Q: A lysine sits on a helix at the binding site of this target, a DUF4926 domain-containing protein from an unclassified Okeania. How does the starting nanobody meet it?

Target sequence: MPYITSIEQIGLEKGEQIGIVKSSKESIITVLETRFENVPTNIVDAVNQIDNIKSLKQLTKTAVLIDYLESFADLLPHK

Starting nanobody: QVKLEESGGGLVQAGGSLRLSCAASGSIRGILTMGWFRQAPGKEREFVADILSAVSKTYYADSVKGRFTIYRDNYKNTVYLQMNSLKPEDTAVYYCNADKLNVDYDYWGQGTQVTVSS

This is the structural model for those sequences.
Amino acid sequence: MPYITSIEQIGLEKGEQIGIVKSSKESIITVLETRFENVPTNIVDAVNQIDNIKSLKQLTKTAVLIDYLESFADLLPHK
Amino acid sequence: QVKLEESGGGLVQAGGSLRLSCAASGSIRGILTMGWFRQAPGKEREFVADILSAVSKTYYADSVKGRFTIYRDNYKNTVYLQMNSLKPEDTAVYYCNADKLNVDYDYWGQGTQVTVSS
């Protein structure tokens, strides 16, 4: 592998984080839709506003385990 | 801001029990987990237990499994740590911890001392 400059390494790491964020959001929404059938647009929009990887990982666990969609929605920010 | 207030610490004989409480107040919407860490003098702060918000899933450090139980009161935004079969090795300052959505740092209480005597 050729030598990577510090700027190129930062770019690769940032690209990986963007990919993780996008994949995590898609996974959360897919899980919710599979479990609850009809997920309101406001919940989808709120999940899509979350860029924090740590938060998205915890929300993925919650999406799998939660009993009611309303309880998931209560975790999300309001306008 | 999230404010965490611990209570319930104290001095207890080995084999005894204590219940710690942590009440969350302030901007508590979006708290994803609440739990407990502990730190003995000269040691690293270590994980004890946590509970996911909105569900009943709990996690425990191996050293406390079967002896400690974490649970919450949804109405009071309060998490409890029931500590049974206490050992001198459990002596530490116990800190309440919370992880909030979109916040890069955790919230911490001021700590409550637990002392287990032989």

A: That lysine, K54, forms a salt bridge with the binder's D106 in CDR3. CDR1 reaches the target's S55, Q58 and the stretch from D74 to H78, while CDR2 lies against its K61, L65, I66 and L75. Numbering is sequential along each chain, with no antibody scheme. Every structure and binding outcome here is computed, not measured.

Q: The best design so far serves as the template for each variant. What do L52Y in CDR2 and D104K in CDR3 do together?

A: They make a poorer predicted binder. Y52 still rests against the target's K61 and adds a hydrogen bond to Q58, but K104 loses the aspartate's hydrogen bond to the target's N52. Binder L32 and L101 also slip off the target's S55 and P77, respectively. Either edit could be responsible.

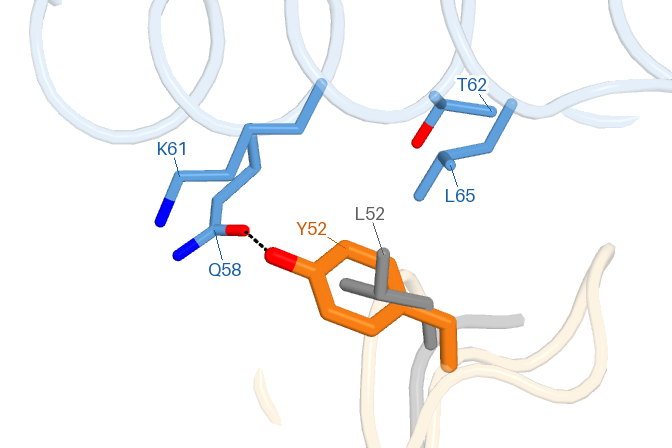
L52Y beside target Q58, K61, T62 and L65, with the old side chain gray, the new one orange and target residues blue. Here and below, any dashes link polar atoms that lie close in one sampled model; the discussion ignores those that don't recur across predictions.

Q: What about L101K with N102L, both in CDR3?

A: Predicted affinity is lower. L101 lies against the target's I50 and P77, whereas lysine only grazes S55. L102 trades a backbone hydrogen bond to S55 for packing against I50, S55 and L59. The pose shifts, and despite some new contacts, binder D104 and D106 lose their bonds to N52 and K54. A charge may suit the nonpolar patch poorly, though the edits are not separated here.

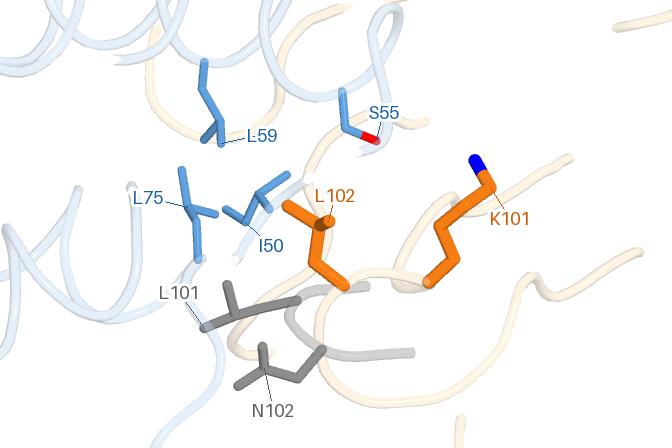
L101K and N102L near target I50, S55, L59 and L75, with the old binder laid onto the new pose.

Q: And D106E in CDR3?

A: The variant is inferior by the score. Aspartate forms a salt bridge with the target's K54, while glutamate hardly reaches it. The charge is unchanged, so the extra methylene probably puts the carboxylate out of position.

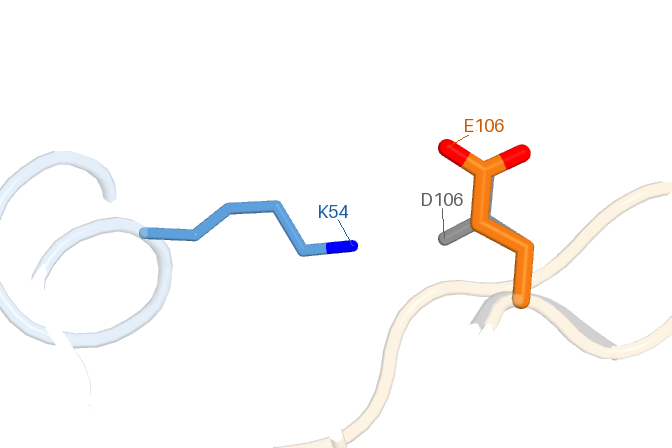
D106E beside target K54.

Q: How does L52I fare?

A: Predicted affinity is about level. Leucine sits against the target's K61, and isoleucine only brushes Q58, K61, T62 and L65. That packing seems to contribute little, and the template keeps leucine.

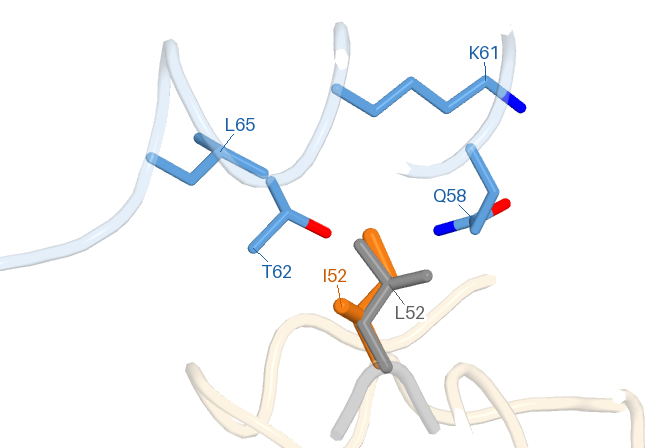
L52I among target Q58, K61, T62 and L65.

Q: What happens with R29Q in CDR1?

A: This is a better predicted binder, and it becomes the template. Arginine hydrogen-bonds to the backbone of the target's D74 and L76, and both bonds to and leans on H78. Glutamine gives up H78 here but bonds to the backbone of D74, L75 and L76. A neutral amide can both donate and accept hydrogen bonds, which may suit this run of backbone.

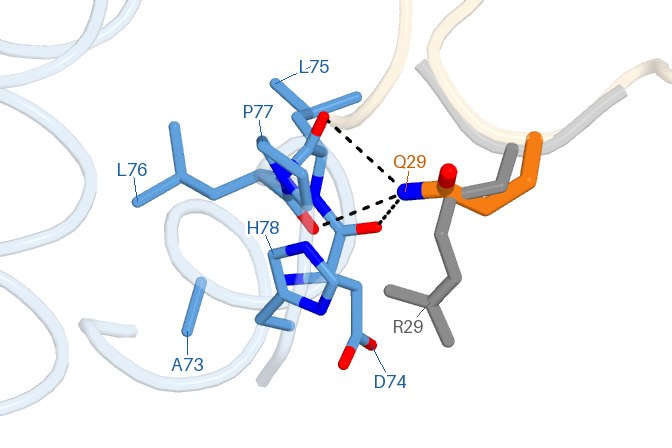
R29Q along the target stretch from A73 to H78.

Q: And D104Q?

A: It is neither superior nor inferior by the score, so it is not kept. The hydrogen bond to the target's N52 fades to a light touch, and binder Q29 loses its bond to the L75 backbone. Neither bond appears decisive.

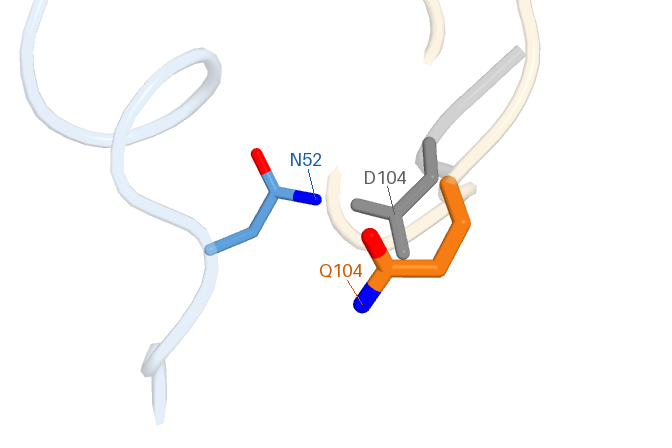
D104Q beside target N52.

Q: What does L32R in CDR1 do?

A: Predicted affinity is far lower. Leucine nestles against the target's S55 and Q58, but with arginine no reliable binding pose emerges. A long, charged side chain may be hard to accommodate so close to the helix.

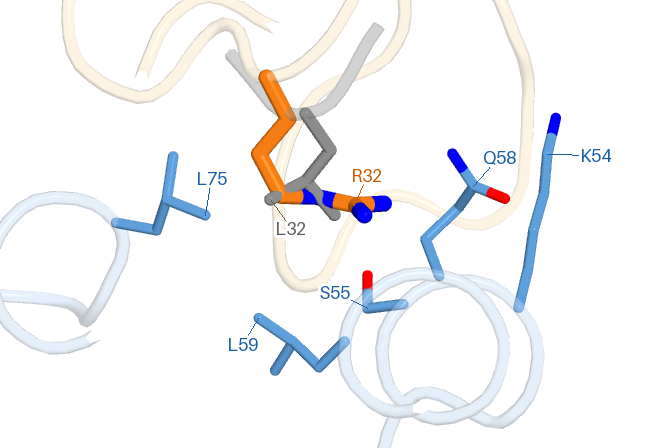
L32R with target K54, S55, Q58, L59 and L75.

Q: And L32P at the same position?

A: It is a much poorer predicted binder, again without a trustworthy pose. Proline lacks leucine's reach toward the target's S55 and Q58 and constrains the backbone, so it may disturb both the packing and the loop's shape.

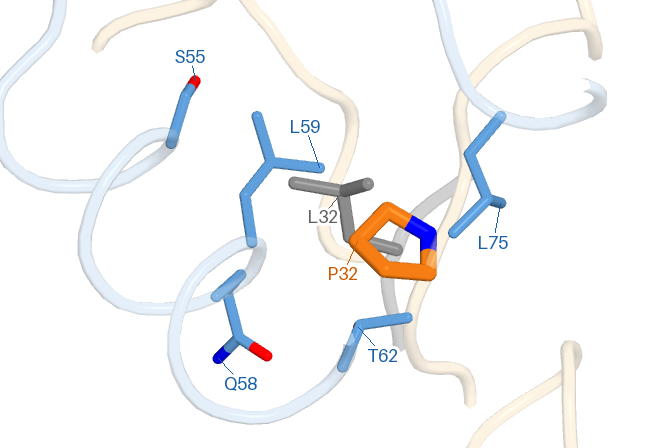
L32P with target S55, Q58, L59, T62 and L75.

Q: What comes of L101V?

A: The variant is superior by the score and becomes the template, carrying Q29 and V101. In the outgoing template, L101 contacts the target's I50, L59, L76 and P77, of which valine keeps I50 and P77. Binder Q29 loses its bond to the L75 backbone, but binder L32 gains the target's L59, and binder L52 gains Q58 and K61. The smaller nonpolar side chain may let the other loops settle closer.

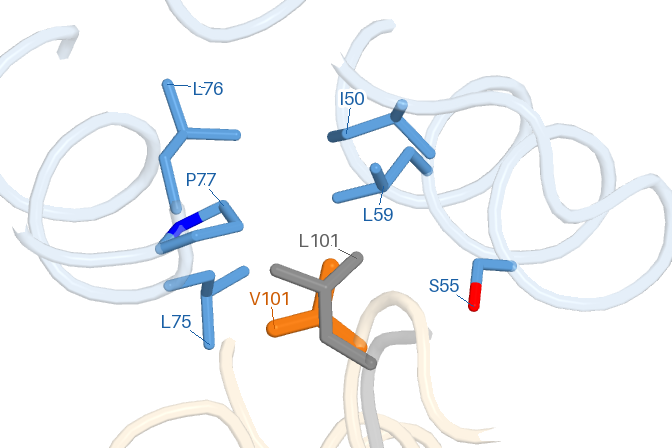
L101V among target I50, S55, L59, L75, L76 and P77.

Q: What about Q29N together with V103D in CDR3?

A: Predicted affinity is much lower. Q29 bonds to the backbone of the target's D74 and L76, while asparagine holds no lasting contact. Position 103 only skims the target's N52 and S55 with either residue, and binder D99 gains a salt bridge to K54. The shorter amide plausibly falls short of the backbone, but the new charge at 103 may also cost something.

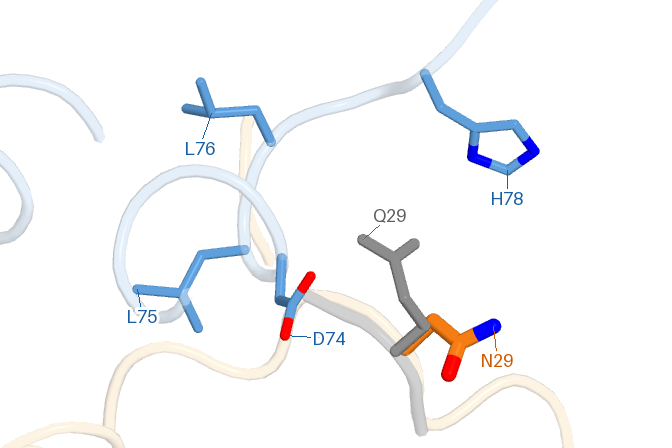
Q29N near target D74, L75, L76 and H78.

Q: How does N102L do by itself?

A: It is far inferior by the score. In this template, N102 rests on the target's I50 and hydrogen-bonds to the backbone of D51 and N52. Leucine keeps I50 and a backbone bond to S55, and adds P77, but its side chain cannot form hydrogen bonds. Binder V101 also loses I50. Extra nonpolar contact apparently cannot replace the amide's bonds.

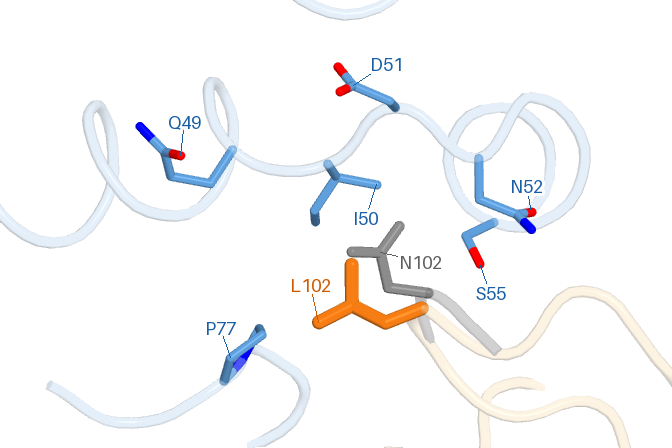
N102L with target Q49, I50, D51, N52, S55 and P77.

Q: And I31L in CDR1?

A: The result is a poorer predicted binder. Both side chains make only glancing contact with the target's L75, so the contacts do not explain the drop.

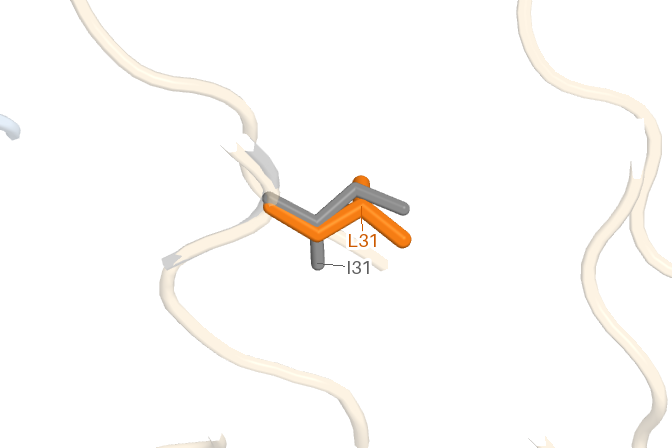
I31L, with no target residue close enough to be drawn.

Q: What do L32F and D99N, in CDR1 and CDR3, do as a pair?

A: Predicted affinity is far lower. In the template, L32 fits among the target's S55, Q58, L59 and L75, and D99 lies against K54, but the variant has no dependable pose. The ring may be too bulky, and asparagine removes a negative charge beside the lysine. Their shares of the loss are unknown.

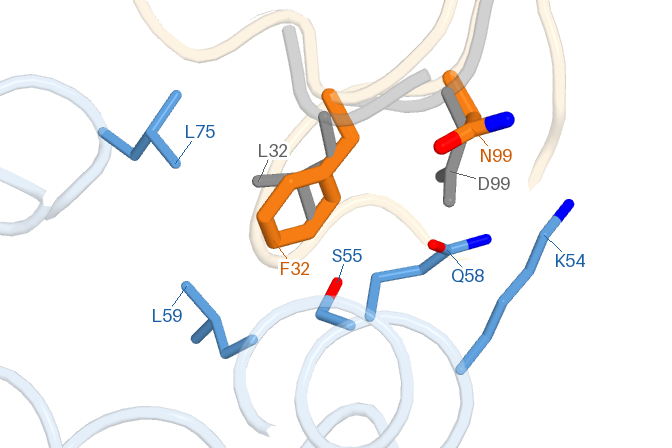
L32F and D99N with target K54, S55, Q58, L59 and L75.

Q: And D99E with D104Q?

A: Together they make a better predicted binder, and both join the template. Where D99 simply rests against the target's K54, the longer E99 forms a salt bridge with it and a hydrogen bond to Q58. Q104 keeps the hydrogen bond to the target's N52 and also packs against it. D104Q alone made little difference on an earlier template, which hints at E99, but D99E is not tested alone.

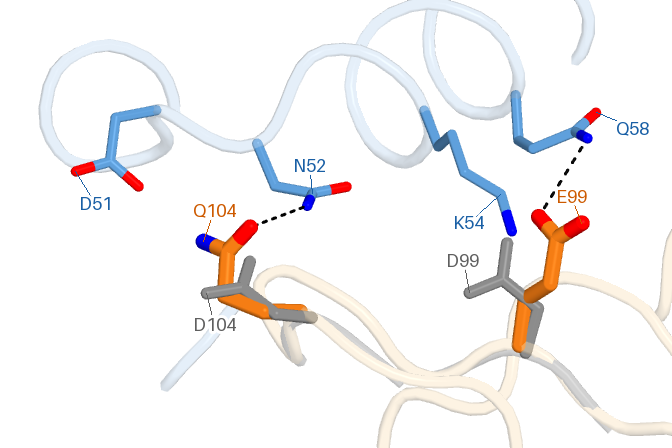
D99E and D104Q with target D51, N52, K54 and Q58.

Q: What is the effect of G30L in CDR1?

A: This variant is much inferior by the score. Glycine scarcely meets the target's L75, while leucine presses against L75 and P77. However, neighboring binder Q29 loses its bonds to the D74 and L76 backbone and its contact with H78. The added bulk, or the loss of glycine's flexibility, probably pulls Q29 out of place.

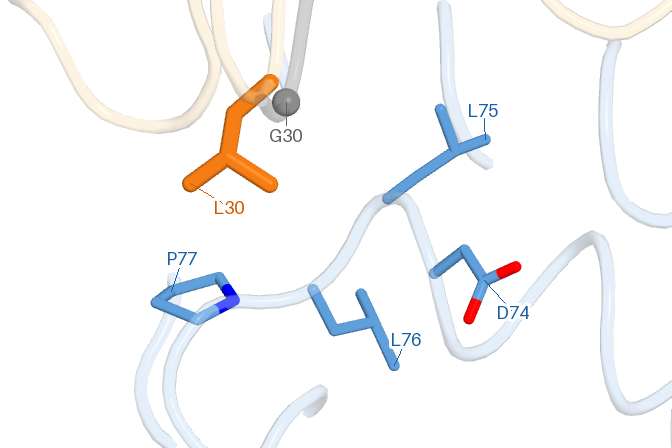
G30L beside target D74, L75, L76 and P77.

Q: And I28T, also in CDR1?

A: Predicted affinity is essentially unchanged, and the template stays. Neither residue keeps a consistent contact with the target, which may be why the change in polarity is tolerated.

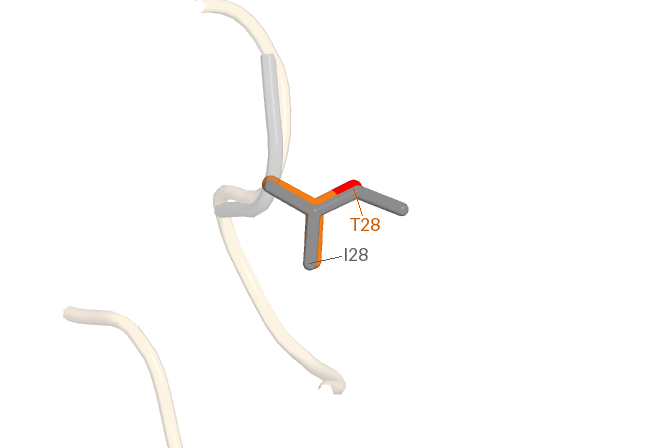
I28T, with no target residue near enough to be shown.

Q: How about A54G in CDR2 with D106S?

A: The pair gives a poorer predicted binder. Alanine's methyl group sits on the target's L75, whereas glycine just brushes I66, and serine loses the salt bridge to the target's K54. Binder L32 also leaves L75, and binder L52 and E99 lose their links to Q58. Both edits remove a contact, so either could contribute.

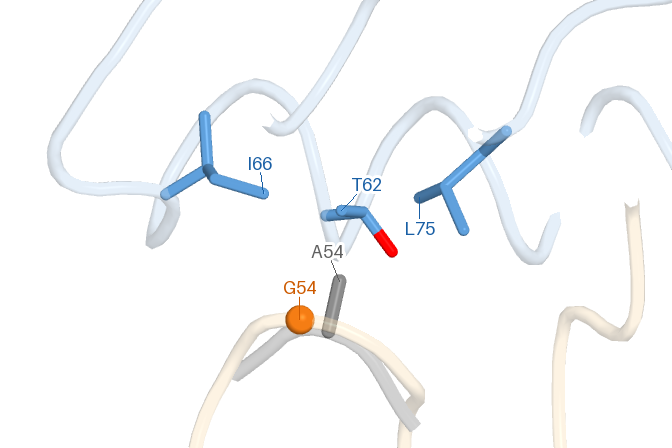
A54G near target T62, I66 and L75.

Q: What does L32V do?

A: Predicted affinity is lower. Leucine spans the target's S55, Q58, L59 and L75, but valine reaches only Q58. Binder V101 picks up L59, while binder T33 loses Q58. Valine seems too short to fill the space.

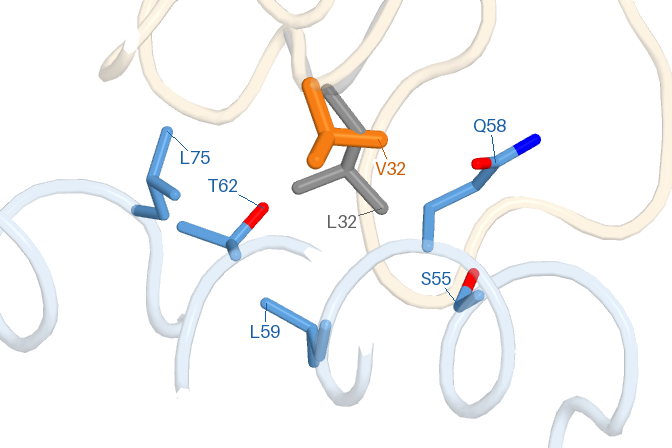
L32V with target S55, Q58, L59, T62 and L75.

Q: Which design is best overall?

A: The template carrying R29Q, D99E, L101V and D104Q. It is a far better predicted binder than the start, and its interface is modelled with confidence.

Final nanobody: QVKLEESGGGLVQAGGSLRLSCAASGSIQGILTMGWFRQAPGKEREFVADILSAVSKTYYADSVKGRFTIYRDNYKNTVYLQMNSLKPEDTAVYYCNAEKVNVQYDYWGQGTQVTVSS

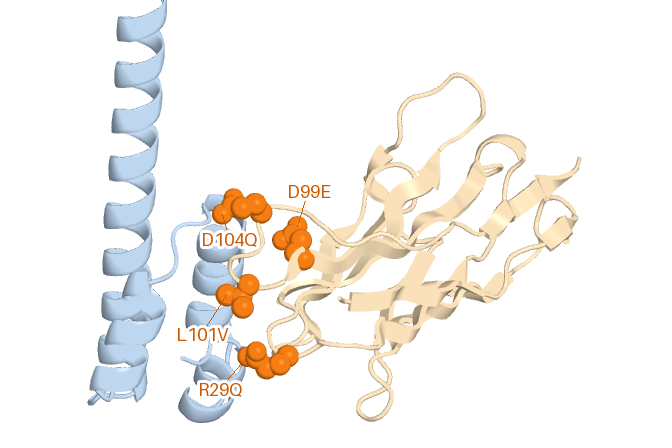
The final complex, with the target pale blue, the binder pale orange and the side chains that differ from the start as orange spheres.

Q: What does this target want from a binder?

A: The predictions favor nonpolar side chains of the right size, flanked by well-placed polar ones. Binder L32 fits among the target's S55, Q58, L59 and L75, and the compact V101 covers I50 and P77. Amides suit the target's backbone, with binder Q29 bonding to D74 and L76, and N102 to D51 and N52. The target's K54 is met by acids of particular lengths: aspartate at 106 and glutamate at 99, the latter supported only alongside Q104. CDR2 adds packing along the target's Q58, K61, L65, I66 and L75.

Binder positions 28, 52 and 104 tolerate some change. The predictions disfavor arginine, proline or valine at 32, glutamate at 106, and leucine at 30, 31 or 102. Above all, they argue against adding nonpolar contact at the expense of the hydrogen bonds from Q29 and N102 to the target's backbone.